Side-chain swaps in a nanobody against a fungal acyl carrier protein

A phenylalanine on one of the target's helices marked the binding site, with charged residues around it and a loop rich in threonine and proline alongside. The target was the acyl carrier protein of Agaricomycetes, possibly just one domain of it, and the binder was a nanobody. All structures and changes in binding described here came from computer prediction, and none was measured at the bench.

Target sequence: MSLFRFAARTSALSRAAWSVRSVPRAFVPRAGYASSSGLSKDSIQTRIFDVLKGYEKIDPTKVLTPTASFAKDLGLDSLDAVEVVMAVEEEFSIEIPDAEADAIQSVDQAVDYIAKTPEAH

Starting nanobody: EVQLVESGGGLVQAGGSLRLSCVASGIINDNDQLAWYRQPPGNERDWVATIFRDTIIYADSVKGRFTVSRDNAKNTLYLQMNSLEPEDTATYYCWDYEKSIWGQGTLVTVSS

Here is the predicted structure of the unmutated complex.
């Protein structure tokens, strides 16, 4: 459980107590249908653009196109791309397995992954 | 709030040309990243082109045939479409990235 308990006594009822990113999520029952996540690709793209707008290492003059490559078009190195994918995980409340996270190298690849991920929301 | 309204769509024969307009009800300027998208019947919306400042980037399928321009004084984005093909048949939308808004679309039908 968490070392933050003494500050969270008032919320110790979170049962086992976890908070931060960690957690428990369960594993909610997922349904993989049409847009498997229930999110439209337009809304997924907009939210990913918003994540990228908040990422300080992207030059604000770069053009964010749906096909923008993290490395070639946005100038991000491999560590930056990992940070971006982690921010996408947080934005959509999912975990992306390492092999699939490594394959996400552009905006459209991230959008496609989220669209096919039923637990994304 | 701010709205985008597309116009200029219609029926045109293959090989023809059309110019679409997207008029914004608010001010747009060089700091707005603006785009054209299209949705072919029964398909997902596809990106066509994006303009930001002095840079315009086109999807490969329209490069060389479509031209984007912007008139900030009129709050208007244009799409000049030349050498139209039946595969260009779609509802065309404009998008303002900073405001996260879409227009309502204008239908372009290219007959063979």
């Amino acid at each position: 459980m968490s070392l933050f308990r003494f500050a969270a006594r008032t919320s110790a009822l979170s049962r086992a107590a976890w908070s931060v990113r960690s957690v428990p999520r369960a594993f909610v029952p997922r349904a993989g249908y049409a847009s498997s996540s229930g999110l439209s690709k337009d809304s997924i793209q907009t939210r990913i653009f918003d994540v990228l707008k908040g990422y300080e290492k992207i030059d604000p003059t770069k053009v964010l196109t749906p096909t923008a490559s993290f490395a070639k078009d946005l100038g991000l190195d491999s560590l930056d791309a990992v940070e971006v994918v982690m921010a996408v995980e947080e934005e959509f409340s999912i975990e992306i397995p390492d092999a699939e996270a490594d394959a996400i190298q552009s905006v459209d690849q991230a959008v496609d992954y989220i669209a096919k991920t039923p637990e994304a929301h | 709030e701010v709205q985008l309204v597309e116009s200029g769509g219609g029926l045109v024969q293959a090989g023809g040309s059309l110019r679409l307009s997207c008029v914004a009800s608010g001010i747009i300027n060089d700091n707005d990243q603006l785009a054209w998208y299209r949705q072919p019947p029964g398909n997902e919306r596809d990106w066509v082109a994006t303009i930001f400042r002095d840079t315009i980037i086109y999807a490969d399928s329209v490069k060389g045939r479509f031209t984007v321009s912007r008139d900030n004084a009129k709050n208007t984005l244009y799409l000049q479409m030349n050498s139209l093909e039946p595969e260009d048949t779609a509802t065309y939308y404009c998008w303002d990235y900073e405001k996260s808004i879409w227009g309502q679309g204008t239908l372009v039908t290219v007959s063979s």

Residues are numbered sequentially along each chain, without an antibody numbering scheme. At the start, the binder's Tyr97 in CDR3 lay against that phenylalanine, Phe49, while neighbouring Glu98 formed a salt bridge with the target's Lys53. CDR2 covered the target's loop around Val63, Gln33 in CDR1 held the target's Leu64, and framework residues met both loop and helix. Each mutant was made from, and compared with, the best design so far, called the baseline.

1. F52L and T55D, both in CDR2, left predicted binding about the same. Leu52 rested on the target's Thr61 and Val63 as the phenylalanine had, so an aliphatic side chain could stand in for the ring. Thr55 had leaned on Val63, whereas Asp55 only grazed it and Thr61, and the nanobody shifted on the target. The starting design remained the baseline.

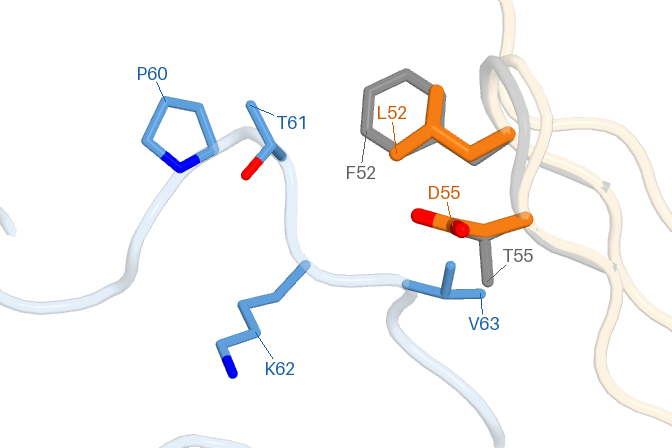
F52L and T55D beside the target's Thr61, Lys62 and Val63, with old side chains in gray, new ones in orange and target residues in blue. These views use one predicted model apiece and draw its polar contacts as dashes; the text goes by what most predictions agree on, which may be fewer bonds.

2. Q33W with F52L was predicted to weaken binding greatly. Gln33 had lain against the target's Leu64 and hydrogen-bonded to its backbone, but the mutant could not be placed reliably on the target. Since Leu52 had been tolerated in the previous mutant, suspicion fell on the bulky tryptophan, which may not fit where a slender amide reached the main chain. Both swaps were dropped.

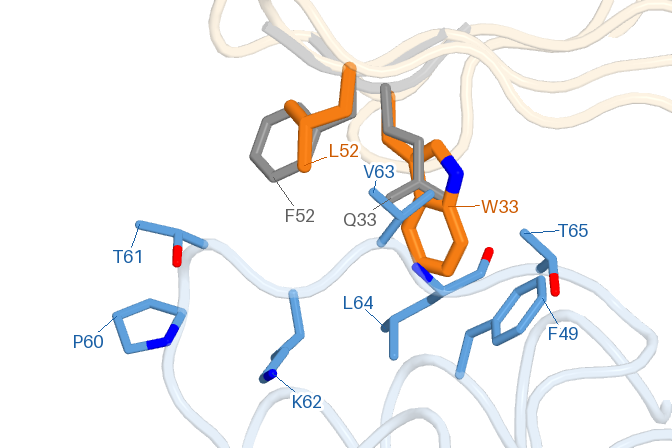
Q33W and F52L with the target's Phe49 and its loop from Pro60 to Thr65.

3. I57A in CDR2 and S100D in CDR3 together were predicted to strengthen binding. Ile57 had covered the target's Val63 and Thr65, which the smaller alanine hardly reached, and Asp100 merely brushed the target's Thr46, as the serine had. Elsewhere, the binder's Arg53 gained contact with the target's Thr61. Trimming position 57 may have let CDR2 settle differently, though neither swap could be credited alone. This mutant became the baseline.

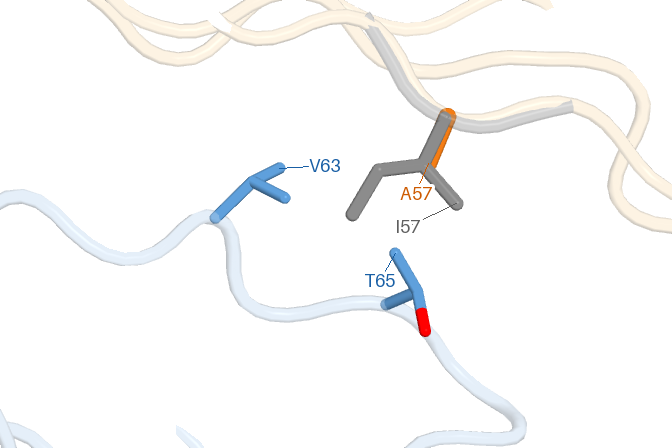
I57A next to the target's Val63 and Thr65.

4. Predicted binding was far weaker with Q33L and F52Y, and no trustworthy complex emerged. Leucine has no polar group to replace the hydrogen bond from Gln33 to the backbone of the target's Leu64. Tyrosine added a hydroxyl to a ring that had been lying against the target's Thr61, Lys62 and Val63, where room may have been short. Either could have been responsible, and neither was kept.

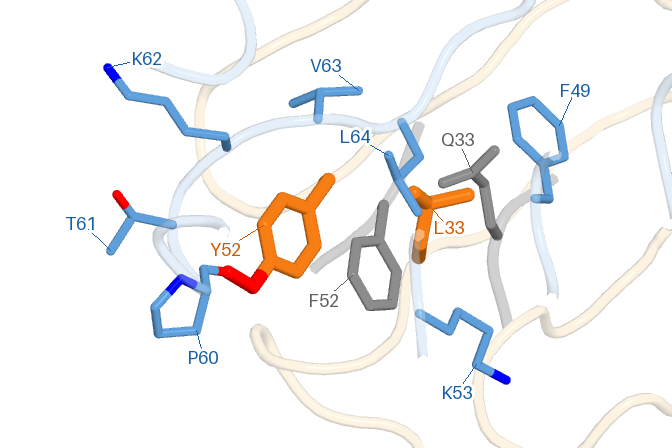
Q33L and F52Y among the target's Phe49, Lys53 and Pro60 to Leu64.

5. The mutant carrying Q33L and E98N was expected to be a much weaker binder. Its position on the target was uncertain, so no new contacts could be read. Gln33's bond to the target's Leu64 was again impossible, and Glu98, by now only skimming the target's Lys53, lost its negative charge. Q33L was common to this mutant and the last, which suggested that the amide mattered without proving it. The baseline stood.

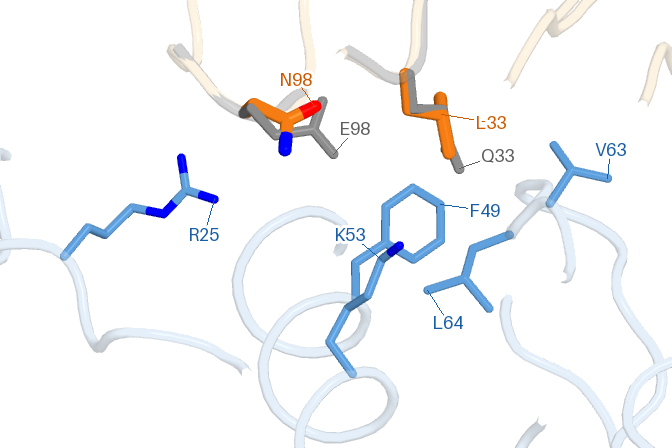
Q33L and E98N with the target's Arg25, Phe49, Lys53 and Leu64.

6. T55D and I56T, adjacent in CDR2, gave a mutant predicted to bind better. Asp55 kept the threonine's contact with the target's Val63 and added a hydrogen bond to its backbone, plausibly because a carboxylate is a good acceptor for an exposed main-chain NH. Thr56 lightly touched Val63, where the isoleucine had made no lasting contact. Asp55 had not formed this bond in mutant 1, so its surroundings probably mattered. Both swaps were carried forward.

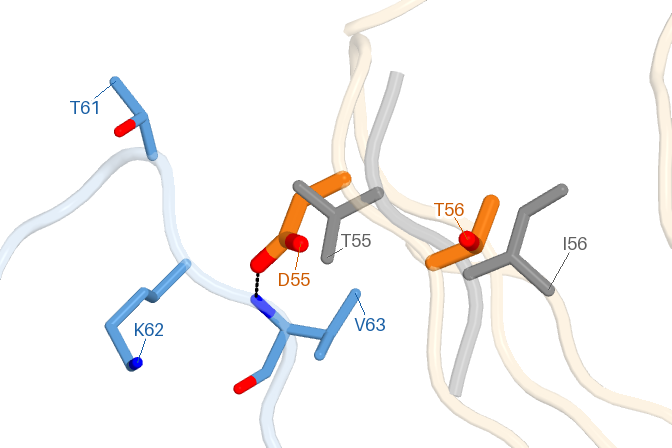
T55D and I56T alongside the target's Thr61, Lys62 and Val63.

7. F52A combined with Y97I was predicted to weaken binding severely. In the baseline, Tyr97 lay against the target's Thr46, Phe49 and Lys53, hydrogen-bonded to Asp50 and to the backbone of Phe49 and Asp50, and used its own backbone to bond with Arg25. Isoleucine offered neither ring nor hydroxyl, and alanine was probably too short to replace Phe52 over the target's Thr61 and Val63. No dependable binding mode was found, and the pair was discarded.

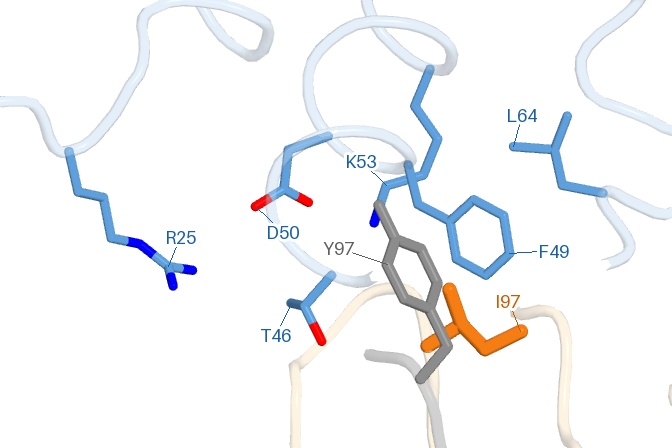
Y97I amid the target's Arg25, Thr46, Phe49, Asp50 and Lys53.

8. With F52Y and E98Y, the nanobody was predicted to bind far worse and had no well-defined place on the target. Phe52 had covered the target's Thr61 and Val63, and Glu98 had hydrogen-bonded through its backbone to the target's Arg25. A tyrosine has the same backbone atoms, so any harm at position 98 presumably came from added bulk or lost charge. The two tyrosines' effects could not be separated, and the baseline was retained.

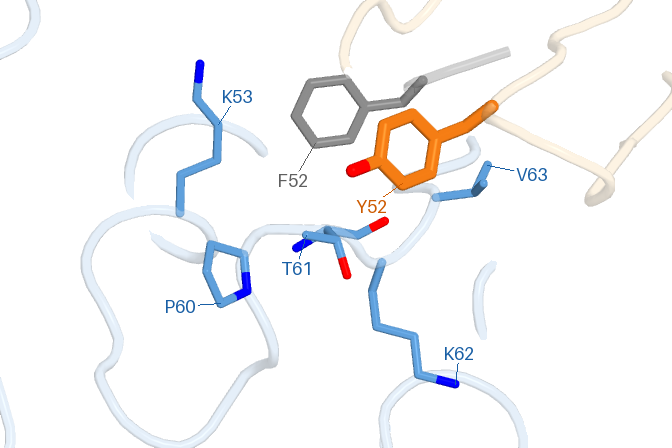
F52Y near the target's Lys53 and Pro60 to Val63.

9. F52W and D100Q made predicted binding much weaker, leaving the complex too uncertain to interpret. Asp100 had been only at the fringe of the target's Arg25 and Thr46, whereas Phe52 sat directly on its Thr61 and Val63. Crowding by the larger tryptophan was a reasonable guess, although removing a negative charge near Arg25 could also have contributed. Neither swap was adopted.

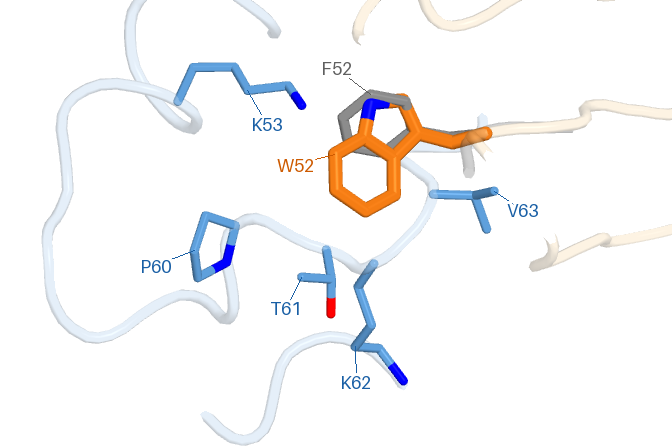
F52W facing the target's Lys53 and Pro60 to Val63.

10. Y97H and D100Y, both in CDR3, were expected to yield a far weaker binder. His97 still met the target's Phe49 and Lys53 and hydrogen-bonded to the latter, but lacked the tyrosine's links to Arg25, Thr46 and Asp50. Tyr100 took up contact with Thr46 and a hydrogen bond to Asp50. The binder's Glu98 gained a salt bridge with Lys53 and its Gln33 reached the target's Val63, while its Trp95 left Phe49. The new contacts apparently did not make up for the old arrangement, and the baseline was unchanged.

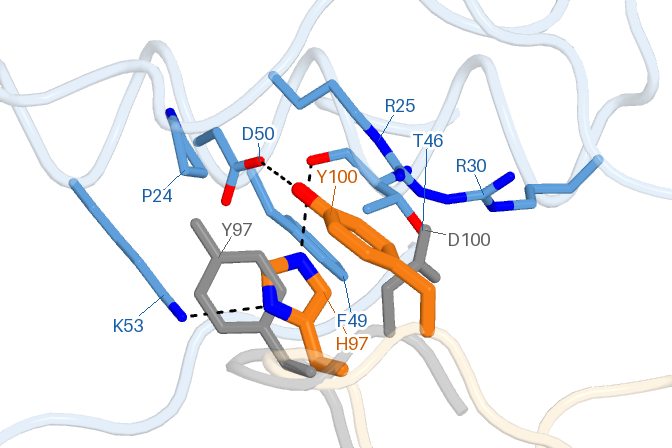
Y97H and D100Y with the target's Arg25, Thr46, Phe49, Asp50 and Lys53.

11. K99F, alone in CDR3, was predicted to weaken binding. Lys99 had only glanced off the target's Arg25, and Phe99 made no consistent contact with the target. So small a change in contacts did not explain the result. The lysine stayed.

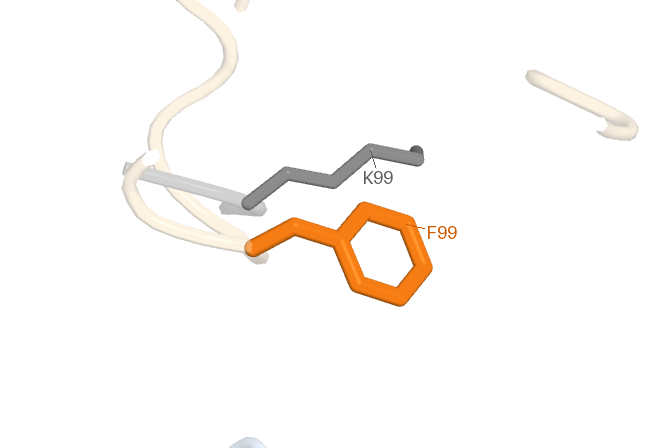
K99F, with no target residue near enough to be drawn.

12. The single swap E98K was predicted to bind much worse. Glu98's backbone had bonded to the target's Arg25, and with lysine there the nanobody could not be positioned with confidence. The likeliest inference was electrostatic, since a positive side chain had replaced a negative one near the target's positively charged Arg25 and Lys53. Glutamate was kept.

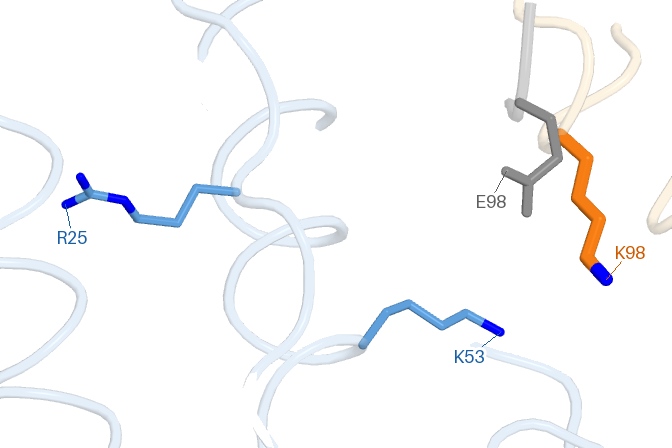
E98K with the target's Arg25 and Lys53.

13. For F52R with Y97W, predicted binding was far weaker. Arg52 hydrogen-bonded to the backbone of the target's Pro60 and Lys62 and lay against Pro60 and Thr61, but gave up Val63. Trp97 contacted the target's Phe49, Lys53 and Leu64 and made a backbone bond to Lys53, yet lost the tyrosine's hydrogen bonds to Arg25, Phe49 and Asp50. The binder's Gln33 and Glu44 also picked up contacts, with the target's Val63 and Lys41 respectively. A large ring and fresh hydrogen bonds seemed a poor exchange for the earlier fit, and both swaps were set aside.

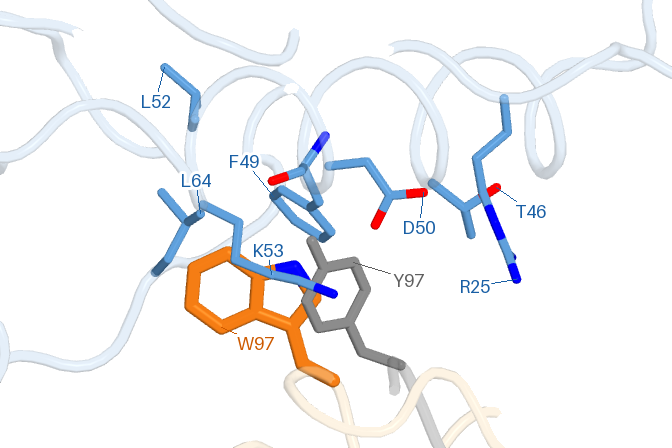
Y97W among the target's Arg25, Phe49, Asp50, Lys53 and Leu64.

14. F52L by itself was predicted to strengthen binding. Leu52 preserved the phenylalanine's contacts with the target's Thr61 and Val63 and added Lys62. A branched, more flexible hydrophobic side chain may have followed the loop more closely than a flat ring. The same swap had brought no gain as part of mutant 1, before positions 56, 57 and 100 changed, which suggested that its value depended on context. It entered the baseline.

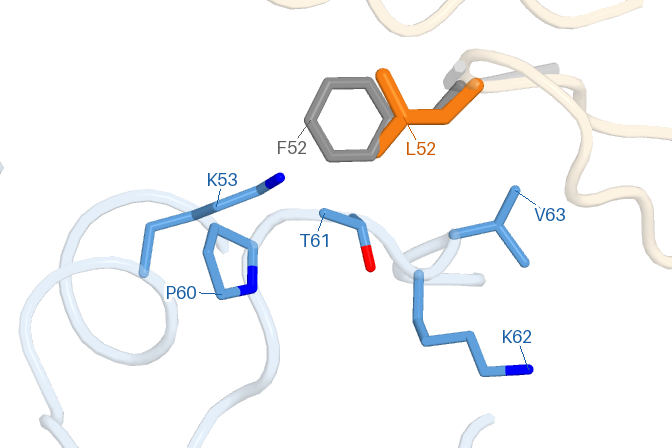
F52L against the target's Thr61, Lys62 and Val63.

15. N31D in CDR1, paired with K99F, made no appreciable difference to predicted binding. Neither asparagine nor aspartate at position 31 engaged the target, and Phe99 lost the lysine's faint contact with the target's Arg25. The binder's Tyr97 also lost its hydrogen bond to the backbone of the target's Asp50, apparently at little cost. The baseline did not change.

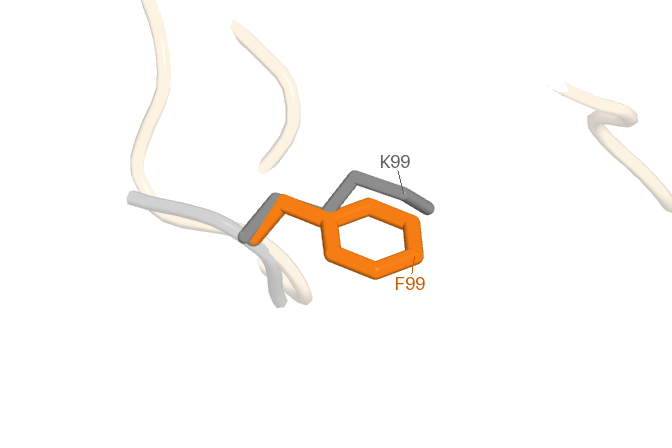
K99F, shown without target residues because none lies close enough.

16. E98K, now on the Leu52 baseline, was again expected to be a much weaker binder. This time the contacts could be read, and Lys98 had no stable partner on the target. The backbone bonds from the binder's positions 97 and 98 to the target's Arg25 were both gone, consistent with charge repulsion. Farther off, framework Tyr37 lost contact with the target's Pro66, and framework Glu44 lost its salt bridge with the target's Lys41. The swap was rejected.

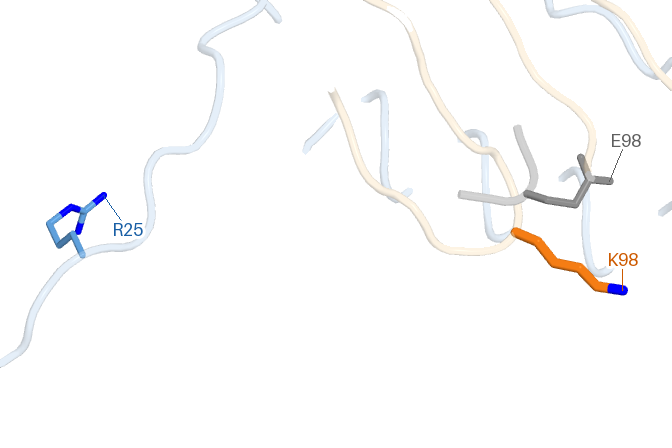
E98K and the target's Arg25.

17. K99F alone on this baseline was predicted to bind about as well as its parent. Phe99 skimmed the target's Arg25 much as the lysine had, while the binder's Tyr97 lost contact with the target's Thr46 and its bond to the Asp50 backbone. The contacts did not show why a swap that had been unfavorable in mutant 11 was neutral here. It was not carried forward.

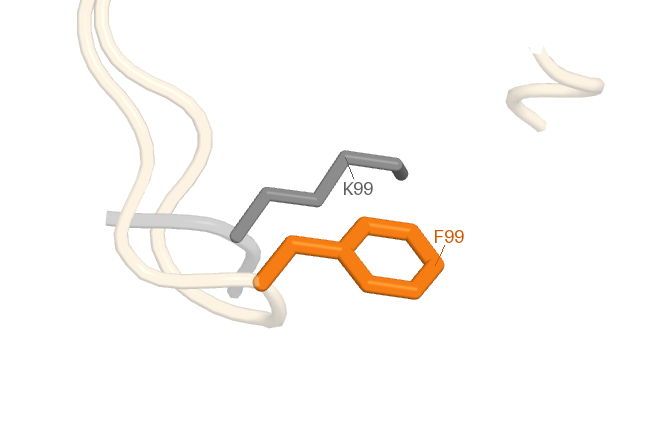
The K99F swap, with no target residue within drawing distance.

18. R53G in CDR2 left predicted binding essentially unchanged. The binder's Arg53 had rested on the target's Thr61, and glycine, having no side chain, gave up that contact. It was therefore probably dispensable, even though it had appeared alongside the gain in mutant 3. Arginine remained in the baseline.

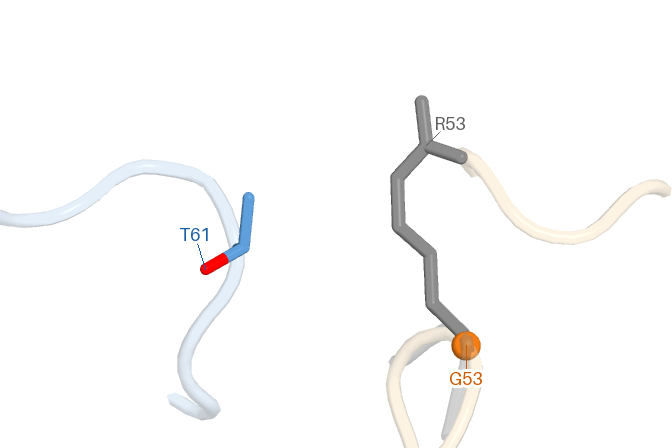
R53G next to the target's Thr61.

19. N31D together with E98K was predicted to weaken binding sharply. Position 31 stayed clear of the target before and after, and once more the binder's positions 97 and 98 both lost their backbone bonds to the target's Arg25. The result resembled E98K alone, so an added negative charge in CDR1 did not appear to offset the reversal in CDR3. Neither swap was retained.

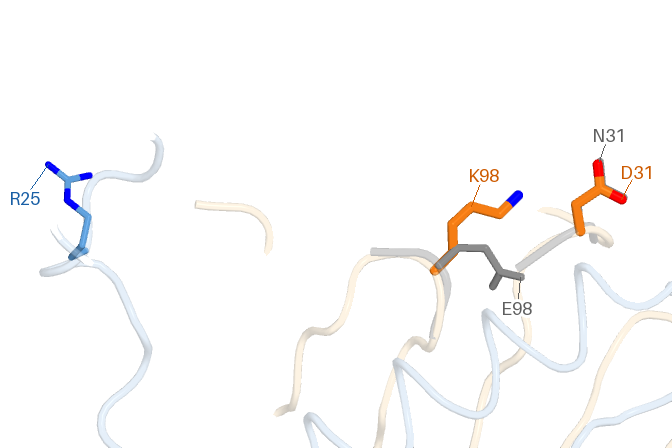
N31D and E98K, with the target's Arg25.

The best design overall was mutant 14, which carried F52L, T55D, I56T, I57A and S100D. It was predicted to bind far better than the starting nanobody, and its interface was modelled with confidence.

Final nanobody: EVQLVESGGGLVQAGGSLRLSCVASGIINDNDQLAWYRQPPGNERDWVATILRDDTAYADSVKGRFTVSRDNAKNTLYLQMNSLEPEDTATYYCWDYEKDIWGQGTLVTVSS

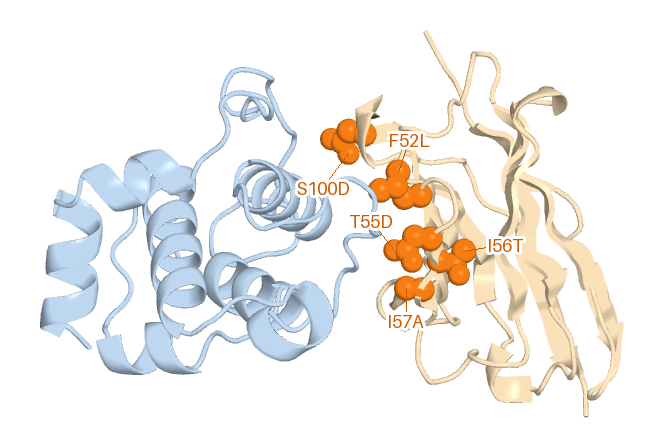
The whole final complex, with the target in pale blue, the binder in pale orange and side chains that differ from the start as orange spheres.

Along the target's loop from Thr61 to Val63, the predictions favored a medium-sized hydrophobic side chain at binder position 52, with leucine ahead of phenylalanine. They also favored aspartate at 55, which in the final model bonded to the Val63 backbone and formed a salt bridge with Lys62. Thr56, Ala57 and Asp100 each arrived in a paired swap, so their individual worth stayed unknown. Mutants with alanine, tyrosine, tryptophan or arginine at 52 all fared badly, though always with a second swap.

At the target's Phe49 and Asp50, the predictions favored Tyr97, combining a ring with a hydrogen-bonding hydroxyl, and at its Leu64 they favored the amide of Gln33. Both preferences also rested on paired swaps. The binder's Tyr37, Glu44, Arg45, Trp47, Thr50, Trp95 and Trp102 supported the interface but were never varied, while changes at 31, 53 and 99 offered no gain. The clearest thing to avoid was lysine at 98: near the target's Arg25 and Lys53, the predictions consistently favored keeping glutamate.